# A nanobody against a Bacillus cereus group protein

Our target is a protein from the Bacillus cereus group, annotated as a group-specific protein, or possibly one domain of it.

Target sequence: MAIIVFDPKEIETASNFTLVFTADGNSTKFSINKSFKELMEKEHLYHILPKYDDEAEILTLTLNKDKGIEFRNKAGEPKHQINATEVFNAMCSIMHIEHGNKLTFQRNENEFSCYVQKRVKK

The site we will examine combines a largely hydrophobic helix with neighbouring strands and loops that carry several charged side chains. The binder is a nanobody, numbered sequentially rather than by an antibody scheme.

Starting nanobody: QVQLVESGGGLVQAGGSLRLSCVVSGSTISDNIVGWYRQAPGKQRELVAAILPSGSTRYVDSVKGRFTISKDNAKKTVYLQMNSLKPEDTADYFCNLLTFDGNPRLVWGQGTQVTVSS

Folding the sequences together gives this model.
Amino acid sequence: MAIIVFDPKEIETASNFTLVFTADGNSTKFSINKSFKELMEKEHLYHILPKYDDEAEILTLTLNKDKGIEFRNKAGEPKHQINATEVFNAMCSIMHIEHGNKLTFQRNENEFSCYVQKRVKK
Amino acid sequence: QVQLVESGGGLVQAGGSLRLSCVVSGSTISDNIVGWYRQAPGKQRELVAAILPSGSTRYVDSVKGRFTISKDNAKKTVYLQMNSLKPEDTADYFCNLLTFDGNPRLVWGQGTQVTVSS
Repeated sequence: MAIIVFDPKEIETASNFTLVFTADGNSTKFSINKSFKELMEKEHLYHILPKYDDEAEILTLTLNKDKGIEFRNKAGEPKHQINATEVFNAMCSIMHIEHGNKLTFQRNENEFSCYVQKRVKK
Repeated sequence: QVQLVESGGGLVQAGGSLRLSCVVSGSTISDNIVGWYRQAPGKQRELVAAILPSGSTRYVDSVKGRFTISKDNAKKTVYLQMNSLKPEDTADYFCNLLTFDGNPRLVWGQGTQVTVSS
């Protein structure tokens, strides 16, 4: 195991990449922040493929050109939220994610990883 | 268009085994979350087992140690091996595919009935 030393100056200047499963009435949305949207526009990669490793409790988002959730409409305009209530409720159930919780990702190129706390709350 | 067809359900005595199969057409399963849900009469549909693109699996507590989900990506087929069956496992079993090819959606099969007699 390597020891990672976080320089506070680097942390302060780093972009935060976040995801929230946003509850809005009976809807559940996959909400990404401005950092994700700006990177998508810069790299011309408008898809996020989520992967969940249940044993490691790691959610990984991969930014790519053709797999996963598309953050563009038919006119090619970028989005920051995708509404698919049944789908995202299934994801929250499988991954034990509460709506509204902000997930913050560690970036490695176009792959973004986050530990998802394994805590059942009522 | 993505379609899922379940097979392998039936009537089995308590303590017996069944193997459910779900054949997926119109998509791959390697990059999708695929799972089995069940619904008994008058009850809500519940997750039974899921297999993720990485190969990670998840089970509801009531089936752990008795049920095993697996898949064959080349055959686009997902399996649920059900051992040590109990009457409370009686339900309609549905496979589904959680897909992110374009708009995110859940695609459901039509279901296969499992009846466990005491």

Every structure and effect here comes from computational prediction, and none from measurement. Each design mutates the current lead and is compared with it. Our first lead is the starting nanobody, which has no reliable modelled position on the target.

## Across the binding loops

With phenylalanine in place of Asp31 in CDR1, would you expect a stronger or weaker binder? Neither: predicted binding is comparable to before. An aromatic ring needs a surface to lie against, and this one finds no consistent partner. We leave the mutation behind.

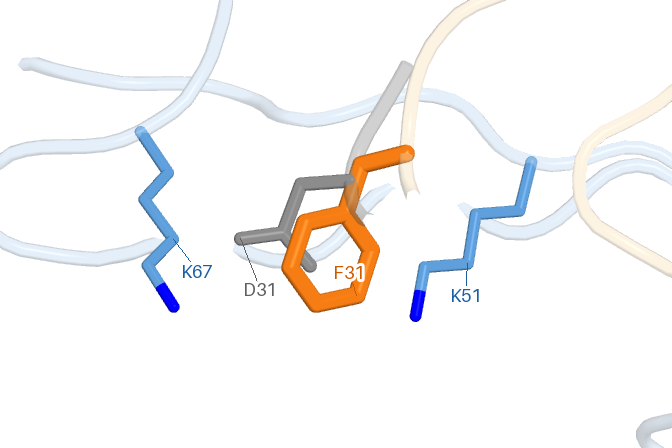
Phenylalanine in place of Asp31 near target Lys51 and Lys67, with the old side chain gray, the new one orange and target residues blue. Each close-up shows one of several predicted models, with close polar atoms joined by dashes; the text follows the consensus of the predictions, so the two can differ.

With lysine in place of Arg58 in CDR2, would binding suffer? No, it is predicted to hold steady. The positive charge is preserved, but neither version docks convincingly, so we have no contacts to compare. Arg58 stays.

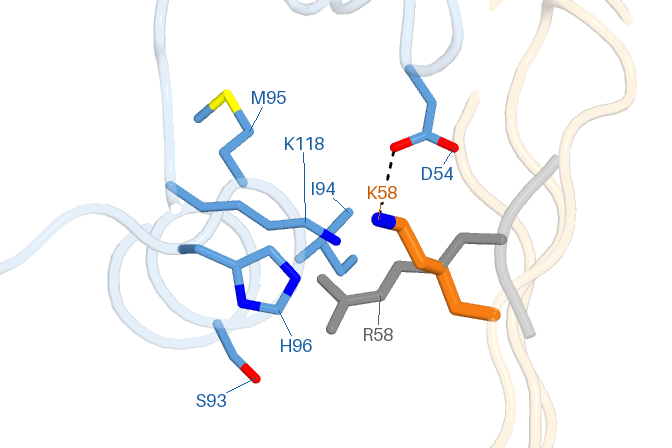
Lysine in place of Arg58, with target Asp54, Ser93, Ile94, Met95, His96 and Lys118.

What is the likely effect of arginine in place of Phe100 in CDR3? A predicted loss in binding. A hydrophobic ring gives way to a charge that is costly to bury, though with both poses uncertain we cannot point to a lost contact. Phe100 stays.

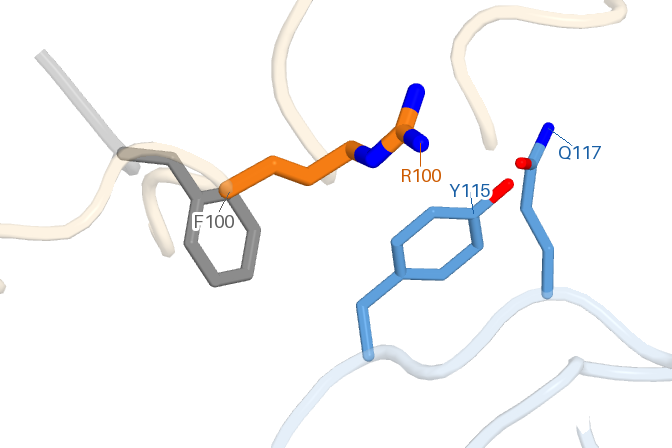
Arginine in place of Phe100 near target Tyr115 and Gln117, with the old binder overlaid on the new pose.

Does isoleucine in place of Thr99, also in CDR3, hurt or help? It helps predicted binding, and this design becomes the current lead. Ile99 makes no persistent contact with the target, so its contacts do not explain the gain. Perhaps the more hydrophobic side chain steadies the loop.

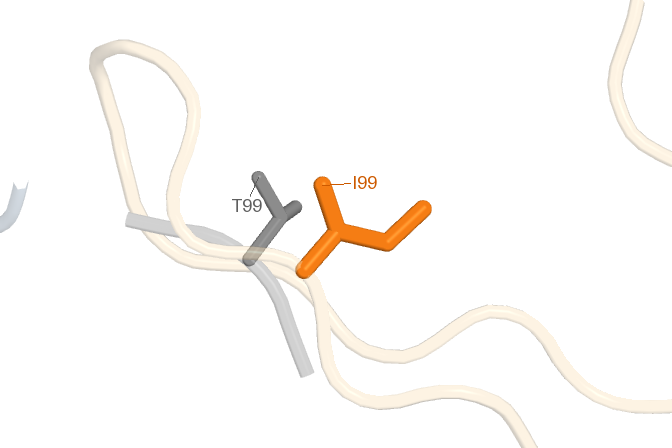
Isoleucine in place of Thr99, with no target residue near enough to show.

Now take glycine in place of Ser54 in CDR2, together with tryptophan in place of Gly102 in CDR3. Stronger or weaker? Much stronger, by prediction, and both mutations enter the current lead. Gly102 only grazed target Gly68 and Ile69, whereas Trp102 rests against target Glu70 and Lys74, whose side-chain carbons can support a broad ring. Position 54 trades a faint contact with target Asp54 for one with target Lys51.

The pose also shifts. Binder Asp31 now packs against target Lys67 and forms a salt bridge with it, while framework Leu47 picks up packing against target Ile94 and binder Ile33 loses it. Tryptophan is a tempting explanation, but the mutations arrive together and we cannot divide the credit.

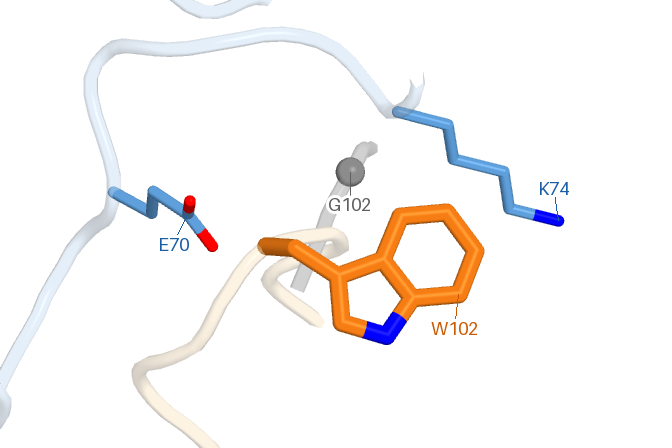
Tryptophan in place of Gly102 beside target Glu70 and Lys74, with the old binder overlaid on the new pose.

## Around CDR3 and the target helix

With tryptophan in place of Tyr59 in CDR2 and asparagine in place of Phe100, would binding suffer? Yes, severely in the prediction, and the docking becomes unreliable. Tyr59 has no regular target partner, but the lead's Phe100 nestles among target Pro50, Gly68, Ile69, Val87 and Met91. A small polar amide is probably a poor filling for that greasy pocket, although Trp59 may contribute to the loss. We keep neither.

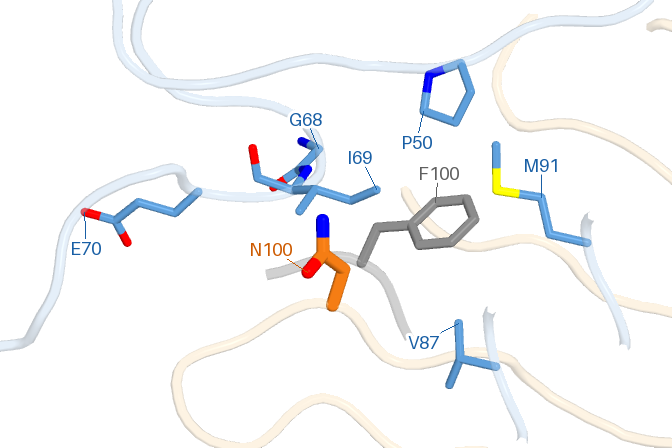
Asparagine in place of Phe100, overlaid on the earlier pose among target Pro50, Gly68, Ile69, Glu70, Val87 and Met91.

What should we expect from leucine in place of Pro104 and glutamine in place of Leu106, both in CDR3? A large predicted loss, with no dependable pose, so the lead stands. Pro104 fits against target Ile69, Ile82, Val87 and Phe88, and Leu106 lies on target Glu86 and Val87. Removing proline may loosen the loop, while glutamine brings polarity to a packing surface. Either could be responsible.

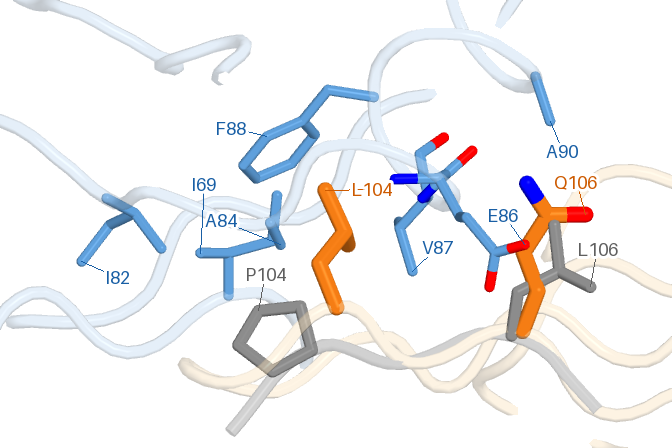
Leucine in place of Pro104 and glutamine in place of Leu106, overlaid on the earlier pose near target Ile69, Ile82 and the Ala84 to Ala90 stretch.

Does valine in place of Tyr59, with phenylalanine in place of Leu98 in CDR3, hurt or help? It hurts predicted binding badly, and the pair is dropped. Position 59 still has no steady contact. Phe98 keeps leucine's partners, target Val87, Ala90 and Met91, and adds Ile94, while binder Pro104 and Leu106 also gain packing.

Look at CDR2, though. Binder Leu52 and Ser56 lose their hold on target Tyr52, and binder Arg58 loses a hydrogen bond to target His96. The larger ring might wedge the binder away, or Val59 might alter CDR2's support.

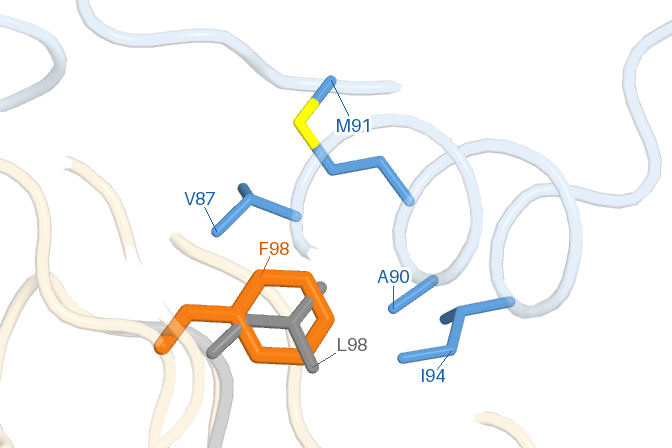
Phenylalanine in place of Leu98, with target Val87, Ala90, Met91 and Ile94.

With phenylalanine in place of Arg105 and threonine in place of Leu106, both in CDR3, is the binder stronger or weaker? Far weaker in the model, which no longer places it reliably. Arg105 only brushes target Val87, while Leu106 packs against the helix. Shorter, more polar threonine plausibly covers that surface poorly, but we cannot separate the two mutations. Both are discarded.

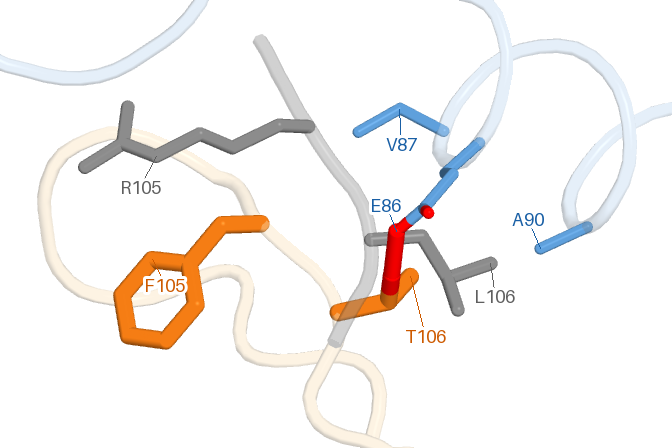
Phenylalanine in place of Arg105 and threonine in place of Leu106, with target Glu86, Val87 and Ala90.

## Beside the target's loops

With arginine in place of Gly54, would binding suffer? Yes, it is predicted to fall sharply, so glycine stays. Locally, arginine looks attractive: where glycine just brushed target Lys51, it forms salt bridges with target Asp53 and Glu55 and a backbone hydrogen bond with target Asp54. Binder Leu52 and Ser56 also reach target Asp54.

But the pose shifts, binder Asp31 loses target Lys67, and Ile33 replaces Leu47 against target Ile94. Exposed salt bridges compete with water, and these may not repay the rearrangement.

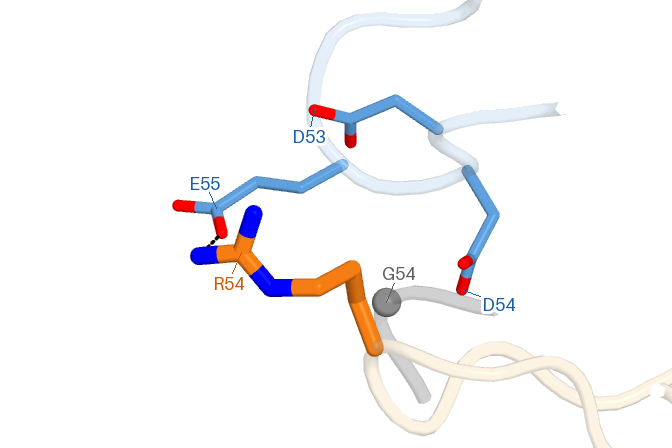
Arginine in place of Gly54 near target Asp53, Asp54 and Glu55, with the old binder overlaid on the new pose.

What is the likely effect of asparagine in place of Asp101 in CDR3? A steep drop in predicted binding, so aspartate remains. Asp101 makes a backbone-to-backbone hydrogen bond with target Glu70, which Asn101 merely grazes. Binder Leu106 gains target Ala90, but binder Asp31, Leu52 and Ser56 each lose a contact. Since the bond at 101 uses the backbone, the carboxylate presumably acts indirectly, perhaps by shaping the loop.

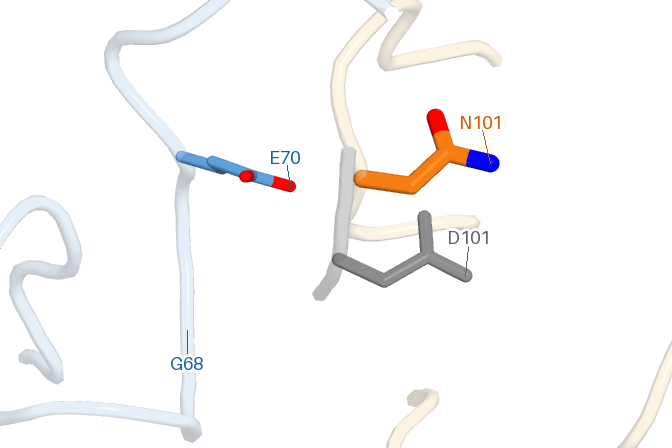
Asparagine in place of Asp101, with target Gly68 and Glu70.

## Along the helix and its rim

Does leucine in place of Ile33 in CDR1, with histidine in place of Leu106, hurt or help? It greatly hurts predicted binding and leaves the pose uncertain. Ile33 only skims target Ile94 and Met95, while histidine puts a polar ring where leucine meets target Val87. We may suspect histidine, but this pair cannot prove it. The lead is unchanged.

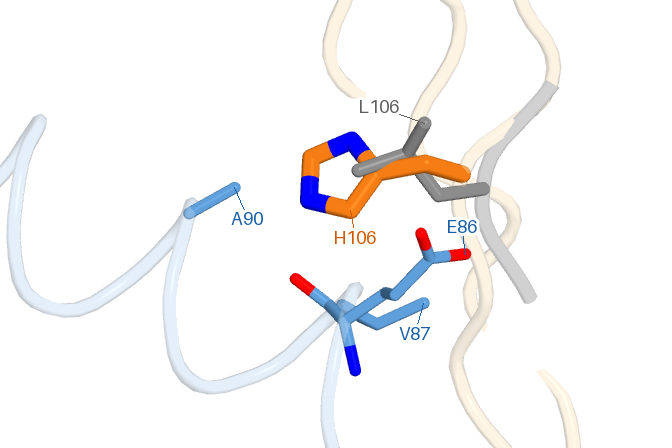
Histidine in place of Leu106, overlaid on the earlier pose beside target Glu86, Val87 and Ala90.

With asparagine in place of Leu106 on its own, would you expect stronger or weaker binding? Much weaker, the model says, with no settled pose. Here position 106 alone accounts for the loss. Asparagine is branched like leucine but polar, suggesting that the patch at target Glu86 and Val87 wants a hydrophobic partner. That also fits the designs with glutamine, threonine and histidine. Leu106 stays.

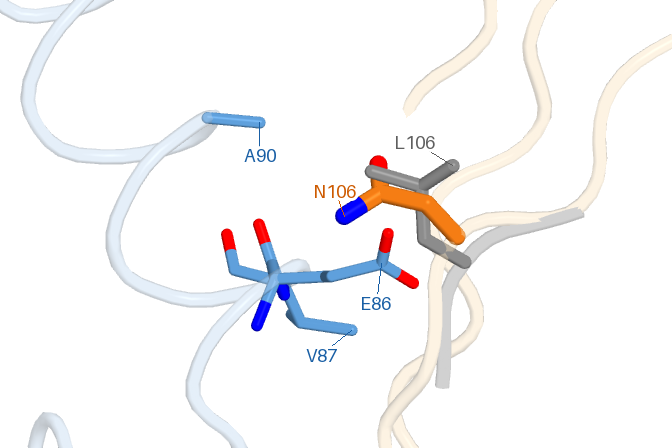
Asparagine in place of Leu106, overlaid on the earlier pose beside target Glu86, Val87 and Ala90.

With isoleucine in place of Leu98, would binding suffer? Yes, predicted binding falls heavily, and we keep leucine. Leu98 packs against target Val87, Ala90 and Met91, but Ile98 only skims Val87, Ala90 and Ile94. Binder Asp101 also loses its hydrogen bond to target Glu70, Trp102 its packing there, and Pro104 its packing on target Ile82. Branching closer to the backbone probably unseats CDR3. Together with the phenylalanine design, this suggests that shape matters as well as hydrophobicity.

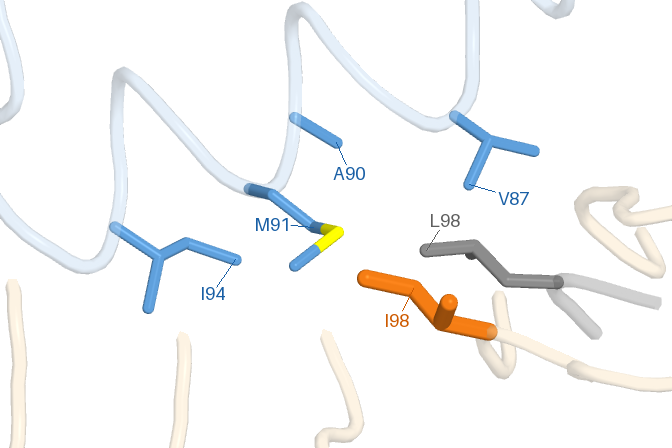
Isoleucine in place of Leu98, with target Val87, Ala90, Met91 and Ile94.

What should we expect from isoleucine in place of Gly54 and threonine in place of Asp101? A large loss in predicted binding, and no trustworthy pose. Gly54 lay lightly against target Lys51, and Asp101 bonded to target Glu70 through its backbone. Both replacements branch near the backbone and may strain their loops, though neither is isolated here. We retain neither.

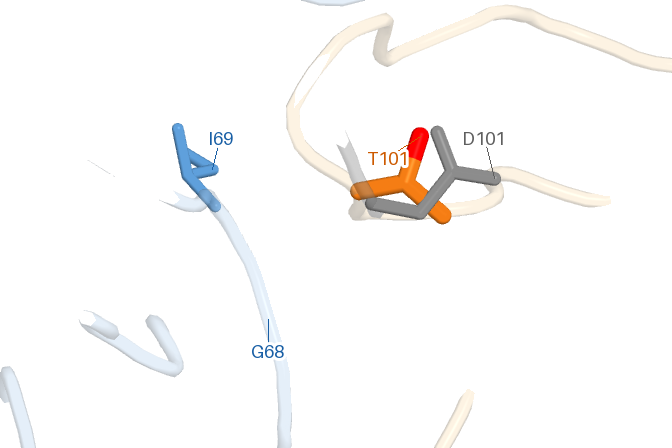
Threonine in place of Asp101, with target Gly68 and Ile69.

Does glycine in place of Arg105 hurt or help? It hurts predicted binding greatly, and the pose becomes unreliable, so arginine stays. Its faint contact with target Val87 does not explain so large an effect. Arginine may help organize CDR3 between Pro104 and Leu106, a job that neither flexible glycine nor the earlier phenylalanine would necessarily do.

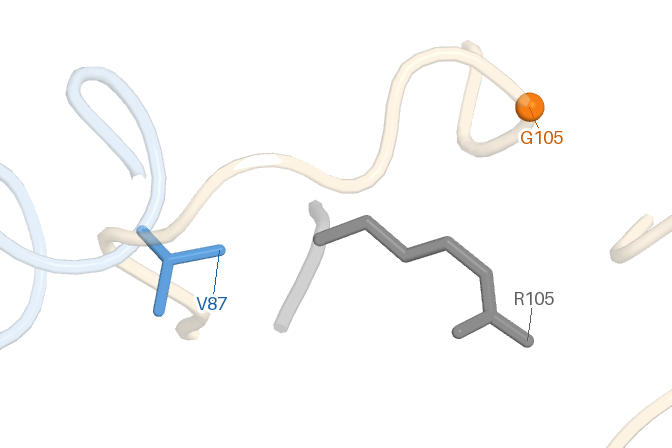
Glycine in place of Arg105, overlaid on the earlier pose beside target Val87.

## The interface as a whole

The best design carries isoleucine in place of Thr99, glycine in place of Ser54 and tryptophan in place of Gly102. It is predicted to bind far better than the start, with a well-defined modelled interface.

Best nanobody: QVQLVESGGGLVQAGGSLRLSCVVSGSTISDNIVGWYRQAPGKQRELVAAILPGGSTRYVDSVKGRFTISKDNAKKTVYLQMNSLKPEDTADYFCNLLIFDWNPRLVWGQGTQVTVSS

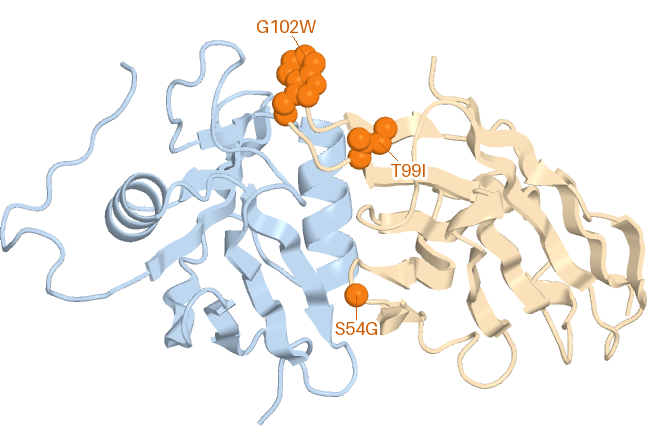
The whole complex, with the target pale blue, the binder pale orange and the side chains that differ from the start as orange spheres.

So what does this target want? The predictions favor a closely fitted hydrophobic CDR3 against the target helix around Val87 and Met91: leucine at binder positions 98 and 106, phenylalanine at 100 and proline at 104. They favor isoleucine at 99, aspartate at 101 and arginine at 105, probably for loop shape, and tryptophan at 102 in combination with glycine at 54.

Around that core, binder Leu47, Ala50 and Leu52 cover target Ile94, and binder Pro53 meets target Leu49. Binder Ser56 hydrogen-bonds to the backbone of target Tyr52, binder Arg58 to target His96 and the backbone of Ile94, and binder Asp31 pairs with target Lys67. These contacts are modelled, but none is tested by mutation in this pose.

The predictions argue against polar side chains at 100 or 106, a reshaped side chain at 98, bulk at 54, and replacing Asp101 or Arg105. They also warn against chasing new local contacts at the expense of the fit elsewhere.